# Minibinder design against eukaryotic translation initiation factor 6

Target sequence: MAVRAQFENSNELGVFSRLTNSYCLVAIGGSENFYSVFESELGDVIPVVHASIAGTRIVGRLSAGNRKGLLVPSTTTDQELQHLRNSLPDSVKIQRIEERLSALGNVIACNDYVALVHPDIDRETQEIIRDVLEVEVFTQTIAGNVLVGSYCAISNQGGLVHPRTTVQDQDELSSLLQIPLVVRFV

Starting binder: DDDKREAVIIVIVRDDDGRVDILAFPFEYDPDDEDELDRLVRKLYKLFARGNEVTIIIIPSPDDR

Co-folded model of the target and the binder:
Amino acid sequence: MAVRAQFENSNELGVFSRLTNSYCLVAIGGSENFYSVFESELGDVIPVVHASIAGTRIVGRLSAGNRKGLLVPSTTTDQELQHLRNSLPDSVKIQRIEERLSALGNVIACNDYVALVHPDIDRETQEIIRDVLEVEVFTQTIAGNVLVGSYCAISNQGGLVHPRTTVQDQDELSSLLQIPLVVRFV
Amino acid sequence: DDDKREAVIIVIVRDDDGRVDILAFPFEYDPDDEDELDRLVRKLYKLFARGNEVTIIIIPSPDDR
């Protein structure tokens, strides 16, 4: 079944949200139509939390997370962090990280078991990702691009990779992730 | 660019145990290609509907200039 919803305020809806299997972040300052879509479709499934990160609305680009945890950049304010702590389920670990590549959603693609990360993510950050998200961490490129969070999307049961990903690379990624993958339409 | 629009696609997969698996991603599409989103939806159902309940939500960005 496919459900359509429309709103007028954003050309980059995925930048203003972060969805996991245990919570959904949506950016503050959106229209009621924006929030009502997330609440009506997801509110009975996972909590929908309004937030900002690093003083911005681009919570999807700046964060990475899964059922077990949420990573936010070091520029996330103490007030923002406290709000996230108060709003998210107690079981979700929240960690501010010191990573030079601060657009975490662009450089990390994860599900509840595995994270693919930008090859230049330092070792300390990789250990934090492993511990907070409770995943195995692999450095990876997708279609030759290091911004793995932008070039693929994965869940526990399947995923999409950039259309320029070769069949060989799809097979290798599918084996590593233990999920089926398809390319997105060009 | 062309006349592409962006949508966010949310796939919610529920099994019989009540477990939920959510995939969300942005998707650029040509609004003049009336079948492009339908083809995407069919691929997503084929990928995920393996004895599961699948809900696919399409949130298109406004296309006004």

Every structure and binding outcome here was computed, and nothing was measured experimentally.

## 1. I22L

The binder's I22, in strand 2, lay against target L19 and I46 and made a backbone hydrogen bond to target N21. Leucine was predicted to leave binding about the same, and the parent was kept. L22 preserved these contacts, suggesting that either aliphatic shape suited this hydrophobic patch.

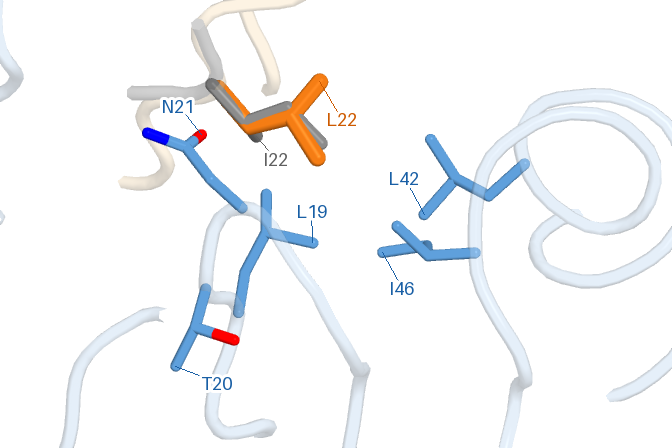
I22L near target L19, N21 and I46, with the old side chain gray, the new one orange and target residues blue. These views use one predicted model apiece and draw its polar contacts as dashes; only those that persist from model to model count as bonds in the text.

## 2. D21E

Binder D21, in strand 2, nestled against the target's S155–Q157 loop, hydrogen bonding to N21, S155 and the backbone of N156 and Q157. The substitution was predicted to impair binding severely and was dropped. No reliable bound arrangement emerged. Since glutamate keeps the charge, its extra methylene probably disturbed a closely spaced polar network.

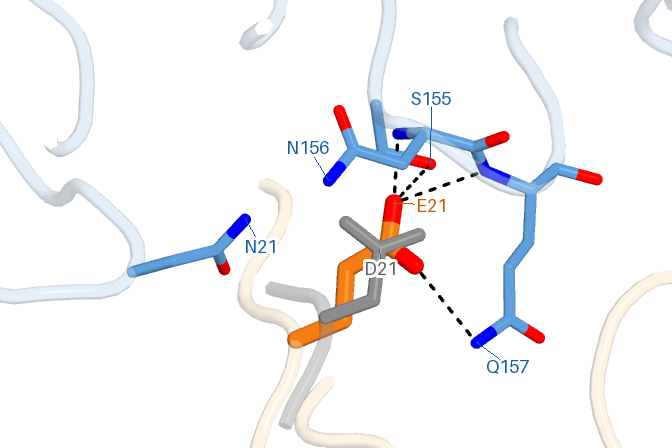
D21E beside target N21, S155, N156 and Q157.

## 3. N52Q and I56S

The binder's loop residue N52 hydrogen bonded to target Q157, while I56, in strand 3, had no consistent target contact. This pair underperformed badly in silico and was discarded. The variant could not be placed on the target with confidence. A longer amide might have spoiled the hydrogen bond, or serine might have destabilized the strand, but neither was tested alone.

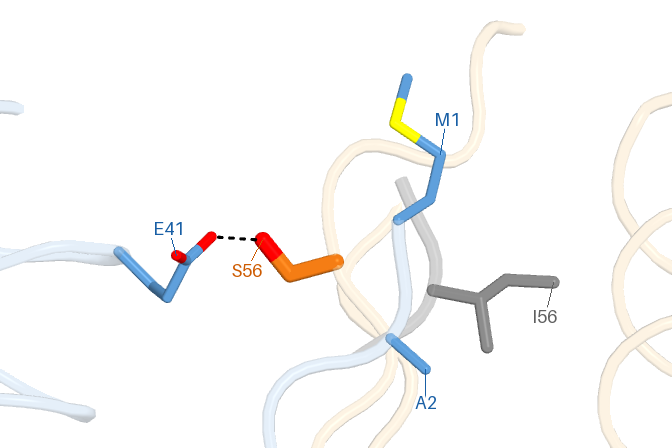
I56S with target M1, A2 and E41.

## 4. S61A

S61 sat in a binder loop without lasting target contact. Predicted binding hardly moved with alanine, so the parent stayed. A61 reached target L13, but a methyl group presumably buried too little surface to matter.

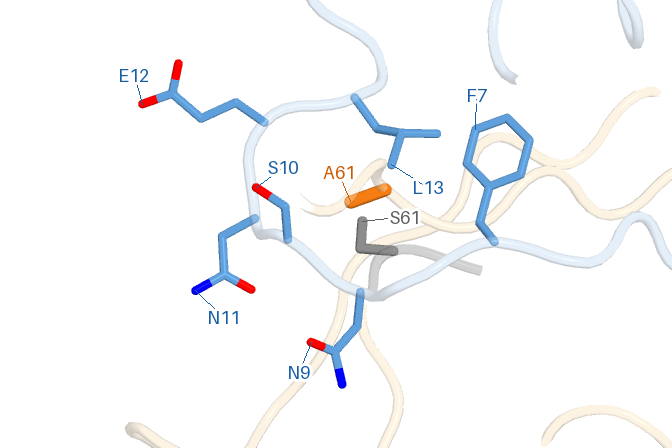
S61A near target F7 and N9–L13.

## 5. V8L

In strand 1, binder V8 rested on target L13. The leucine variant was predicted to bind more tightly and became the parent. L8 kept L13 and also reached target F38, so the larger side chain likely filled this hydrophobic space better. Elsewhere, binder K43 gained contact with target V182 and a hydrogen bond to the V183 backbone.

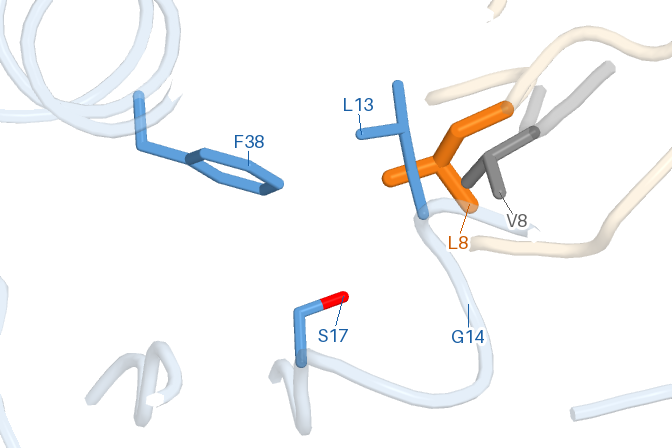
V8L among target L13, G14, S17 and F38.

## 6. I22F and K43V

Binder I22 touched target L19, I46 and the N21 backbone. K43, in the binder's helix, met target V182 and hydrogen bonded to the backbone of V183 and F185. Together the substitutions performed on a par with the parent in silico, and neither was retained. F22 extended its contacts to target L42 and V45, while V43 lost the hydrogen bonds and lay against V182 and F185. Gains and losses may have cancelled.

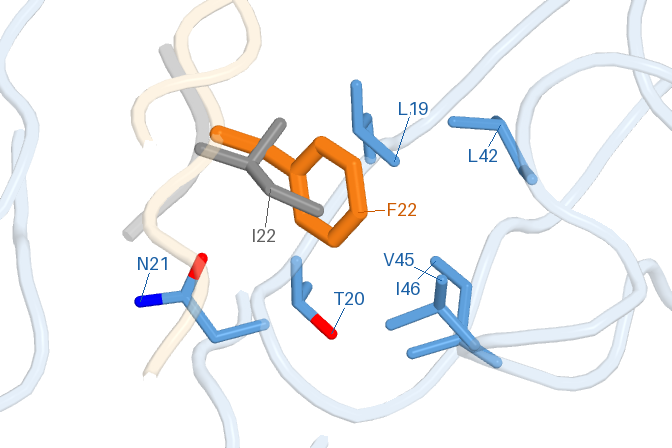
I22F with target L19–N21, L42, V45 and I46.

## 7. E6A and I59L

Binder E6, in strand 1, touched target E12, and I59, in strand 3, contacted target L13 and V37. No appreciable change in binding was predicted, and the parent stood. A6 made no stable contact, while L59 exchanged L13 for F38, perhaps an even trade between hydrophobic partners.

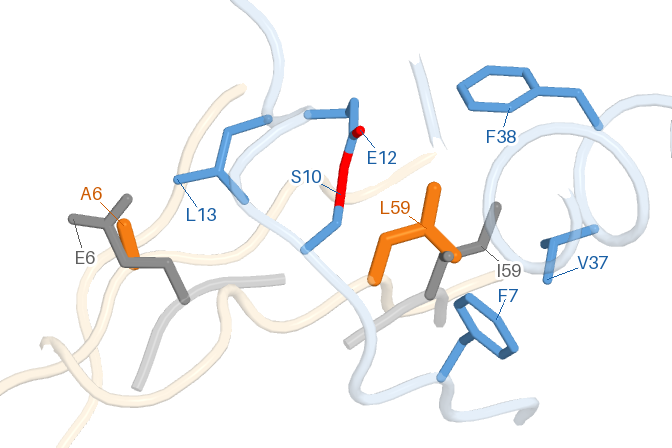
I59L and E6A near target F7, E12, L13, V37 and F38.

## 8. K43V and P60M

Binder K43 still engaged target V182 and the backbone of V183 and F185, while P60, in strand 3, only grazed target L13. The pair was predicted to improve binding, and both were carried forward. V43 lay against target V182 and F185, M60 reached target R4, and binder E6 gained hydrogen bonds to the target backbone at L13 and G14. Valine plausibly suited its nonpolar neighbours, and removing proline may have regularized the strand. K43V had brought no net gain alongside I22F, but neither substitution here was isolated, so the credit remained shared.

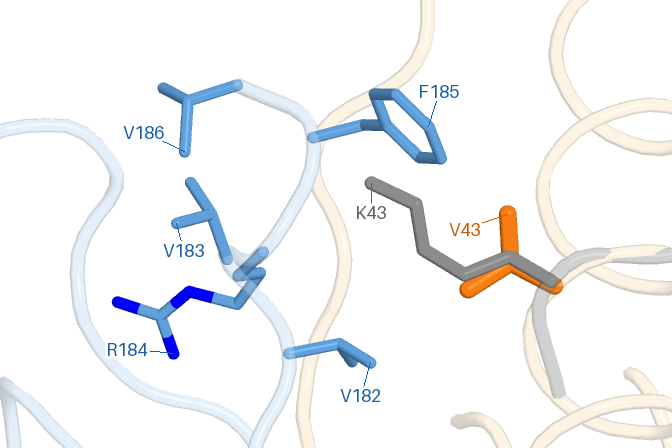
K43V beside target V182–V186.

## 9. I56V and P62K

Binder I56 now brushed target M1 and A2, and the binder's loop residue P62 touched target Q6. The variant matched the parent in silico and was not adopted. V56 formed backbone hydrogen bonds with target M1 and V3, binder V54 and Y45 also engaged M1, and K62 met target E8. The contacts did not explain why these additions brought no gain.

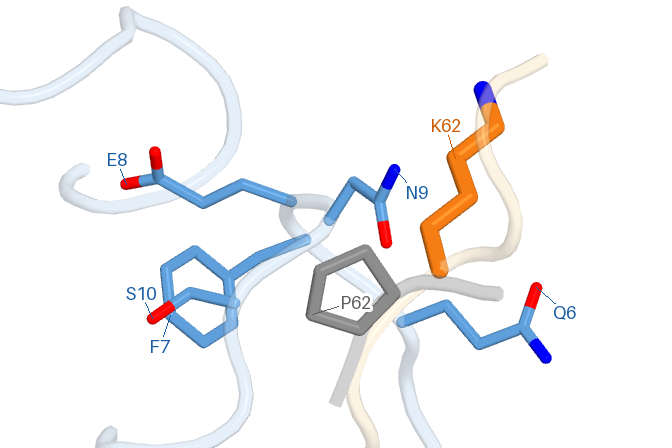
P62K along target Q6–S10.

## 10. A24S and P62K

Binder A24, in strand 2, sat against target L19, and P62 against target Q6. Predicted binding again held steady, leaving the parent in place. S24 kept L19, probably because serine is similarly small, and K62 ran along target F7, E8 and N9. Lysine near E8 had now twice accompanied no gain, possibly because exposed charge pairs contribute little.

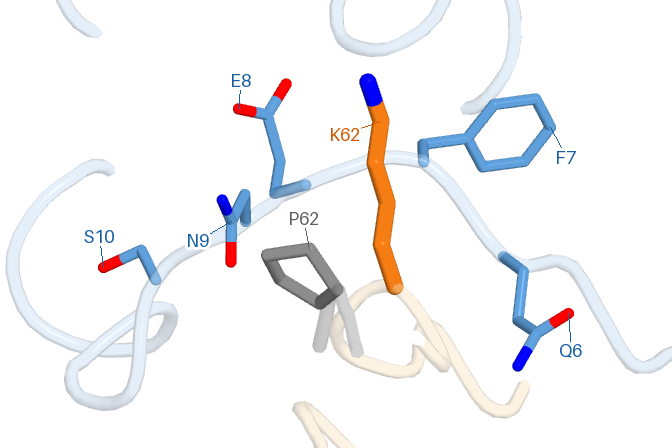
P62K with target Q6, F7, E8, N9 and S10.

## 11. L8Y and L40I

In this parent, binder L8 contacted target F38, and helix residue L40 only skimmed target F185. The variant was predicted to bind about as tightly and was set aside. Y8 touched target L13 and G14 instead of F38, I40 had no regular partner, and binder E6 lost its hydrogen bonds to the target backbone. Position 8 apparently accepted more than one bulky side chain, with F38 contact not essential.

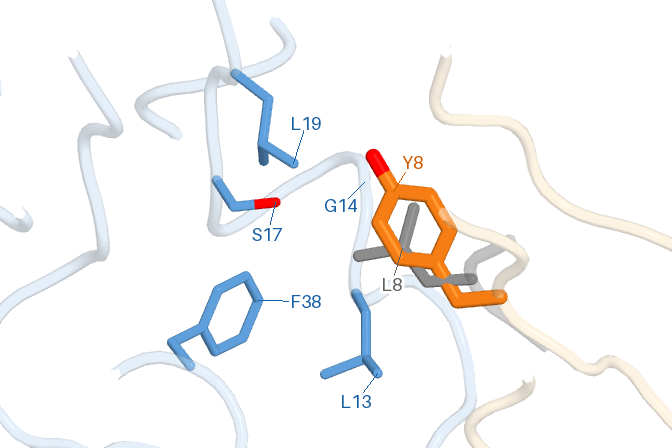
L8Y among target L13, G14, S17, L19 and F38.

## 12. E28W

Binder E28, in strand 2, had no persistent target contact. Tryptophan made no real difference in silico and was not kept. W28 found no partner either, so its large ring probably added little buried surface.

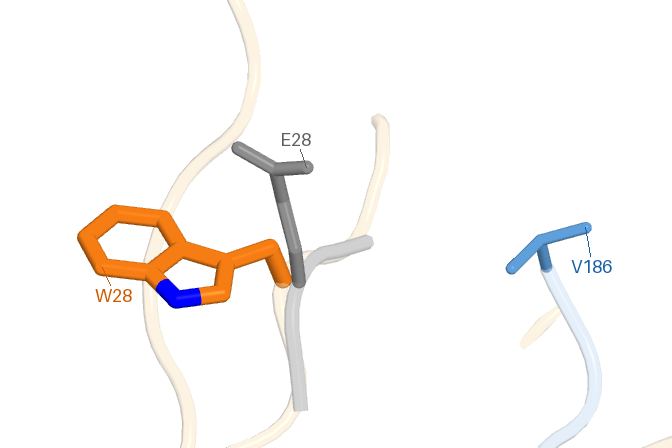
E28W with target V186.

## 13. I10V

Binder I10, in strand 1, bridged target L19 and L42. With valine, predicted binding was essentially unchanged, and the parent remained. V10 kept L19 but lost L42, a loss perhaps cushioned by binder I12, which also covered L42.

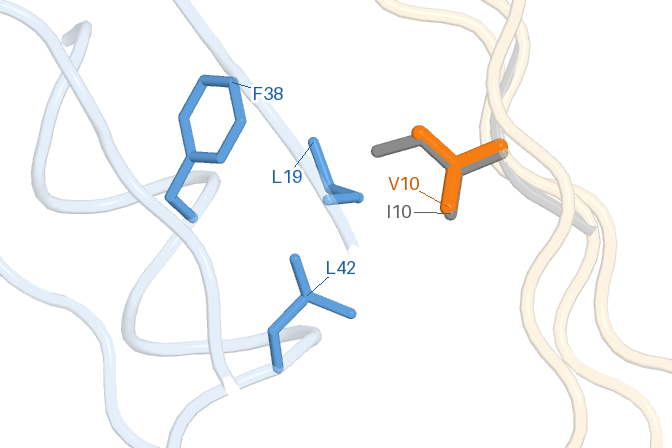
I10V near target L19, F38 and L42.

## 14. D21E and F27Y

Binder D21 held its network with target N21 and S155–Q157, while F27, in strand 2, leaned on target F185. The variant was predicted to bind far more weakly and was rejected. E21 still hydrogen bonded to the loop but lost N21 and the Q157 backbone, whereas Y27 kept F185. D21E was the likelier cause, given its large predicted penalty alone in trial 2.

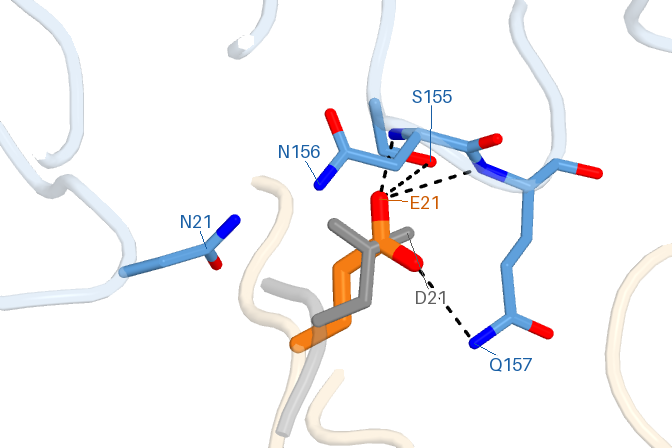
D21E against target N21 and S155–Q157.

## 15. K4H and L40M

The binder's loop residue K4 had no settled target contact, and L40 lay at the fringe of target F185. In silico the pair neither outperformed nor underperformed the parent, which was kept. H4 remained unengaged, while M40 reached target L160 and R184, contacts that may have been too peripheral to help.

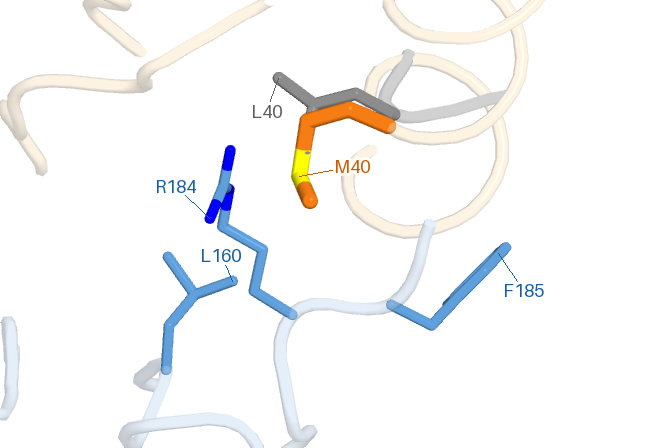
L40M near target L160, R184 and F185.

## 16. The best design and what the target wants

The best design came from trial 8. It carried V8L, K43V and P60M, had a confidently modelled interface and outperformed the starting binder in silico.

Final binder: DDDKREALIIVIVRDDDGRVDILAFPFEYDPDDEDELDRLVRVLYKLFARGNEVTIIIIMSPDDR

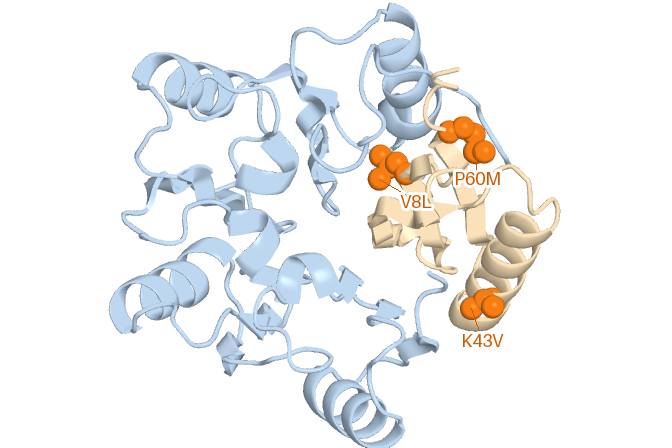
The final complex, with the target pale blue, the binder pale orange and side chains that differ from the start as orange spheres.

The predictions favored a broad hydrophobic interface with a precise polar anchor. That anchor was aspartate at binder position 21, engaging target N21 and S155–Q157, with binder N52 also hydrogen bonding to Q157.

On one side, binder L8, I10, I12, V20, I22, A24 and I59 covered target L19, V37, F38, L42, V45 and I46. Leucine was favored over valine at position 8, while positions 10 and 22 tolerated other hydrophobic side chains. On the other side, nonpolar binder residues L23, F25, F27, V43, L44 and L47 covered target A153, L160, P180, V182 and F185. Valine at 43 and methionine at 60, beside target R4, were favored as a pair.

The predictions argued most strongly against lengthening D21 to glutamate and against combining N52Q with I56S. Extra contacts at binder positions 40, 61 and 62, or bulk at 28, brought no predicted gain in the variants tried.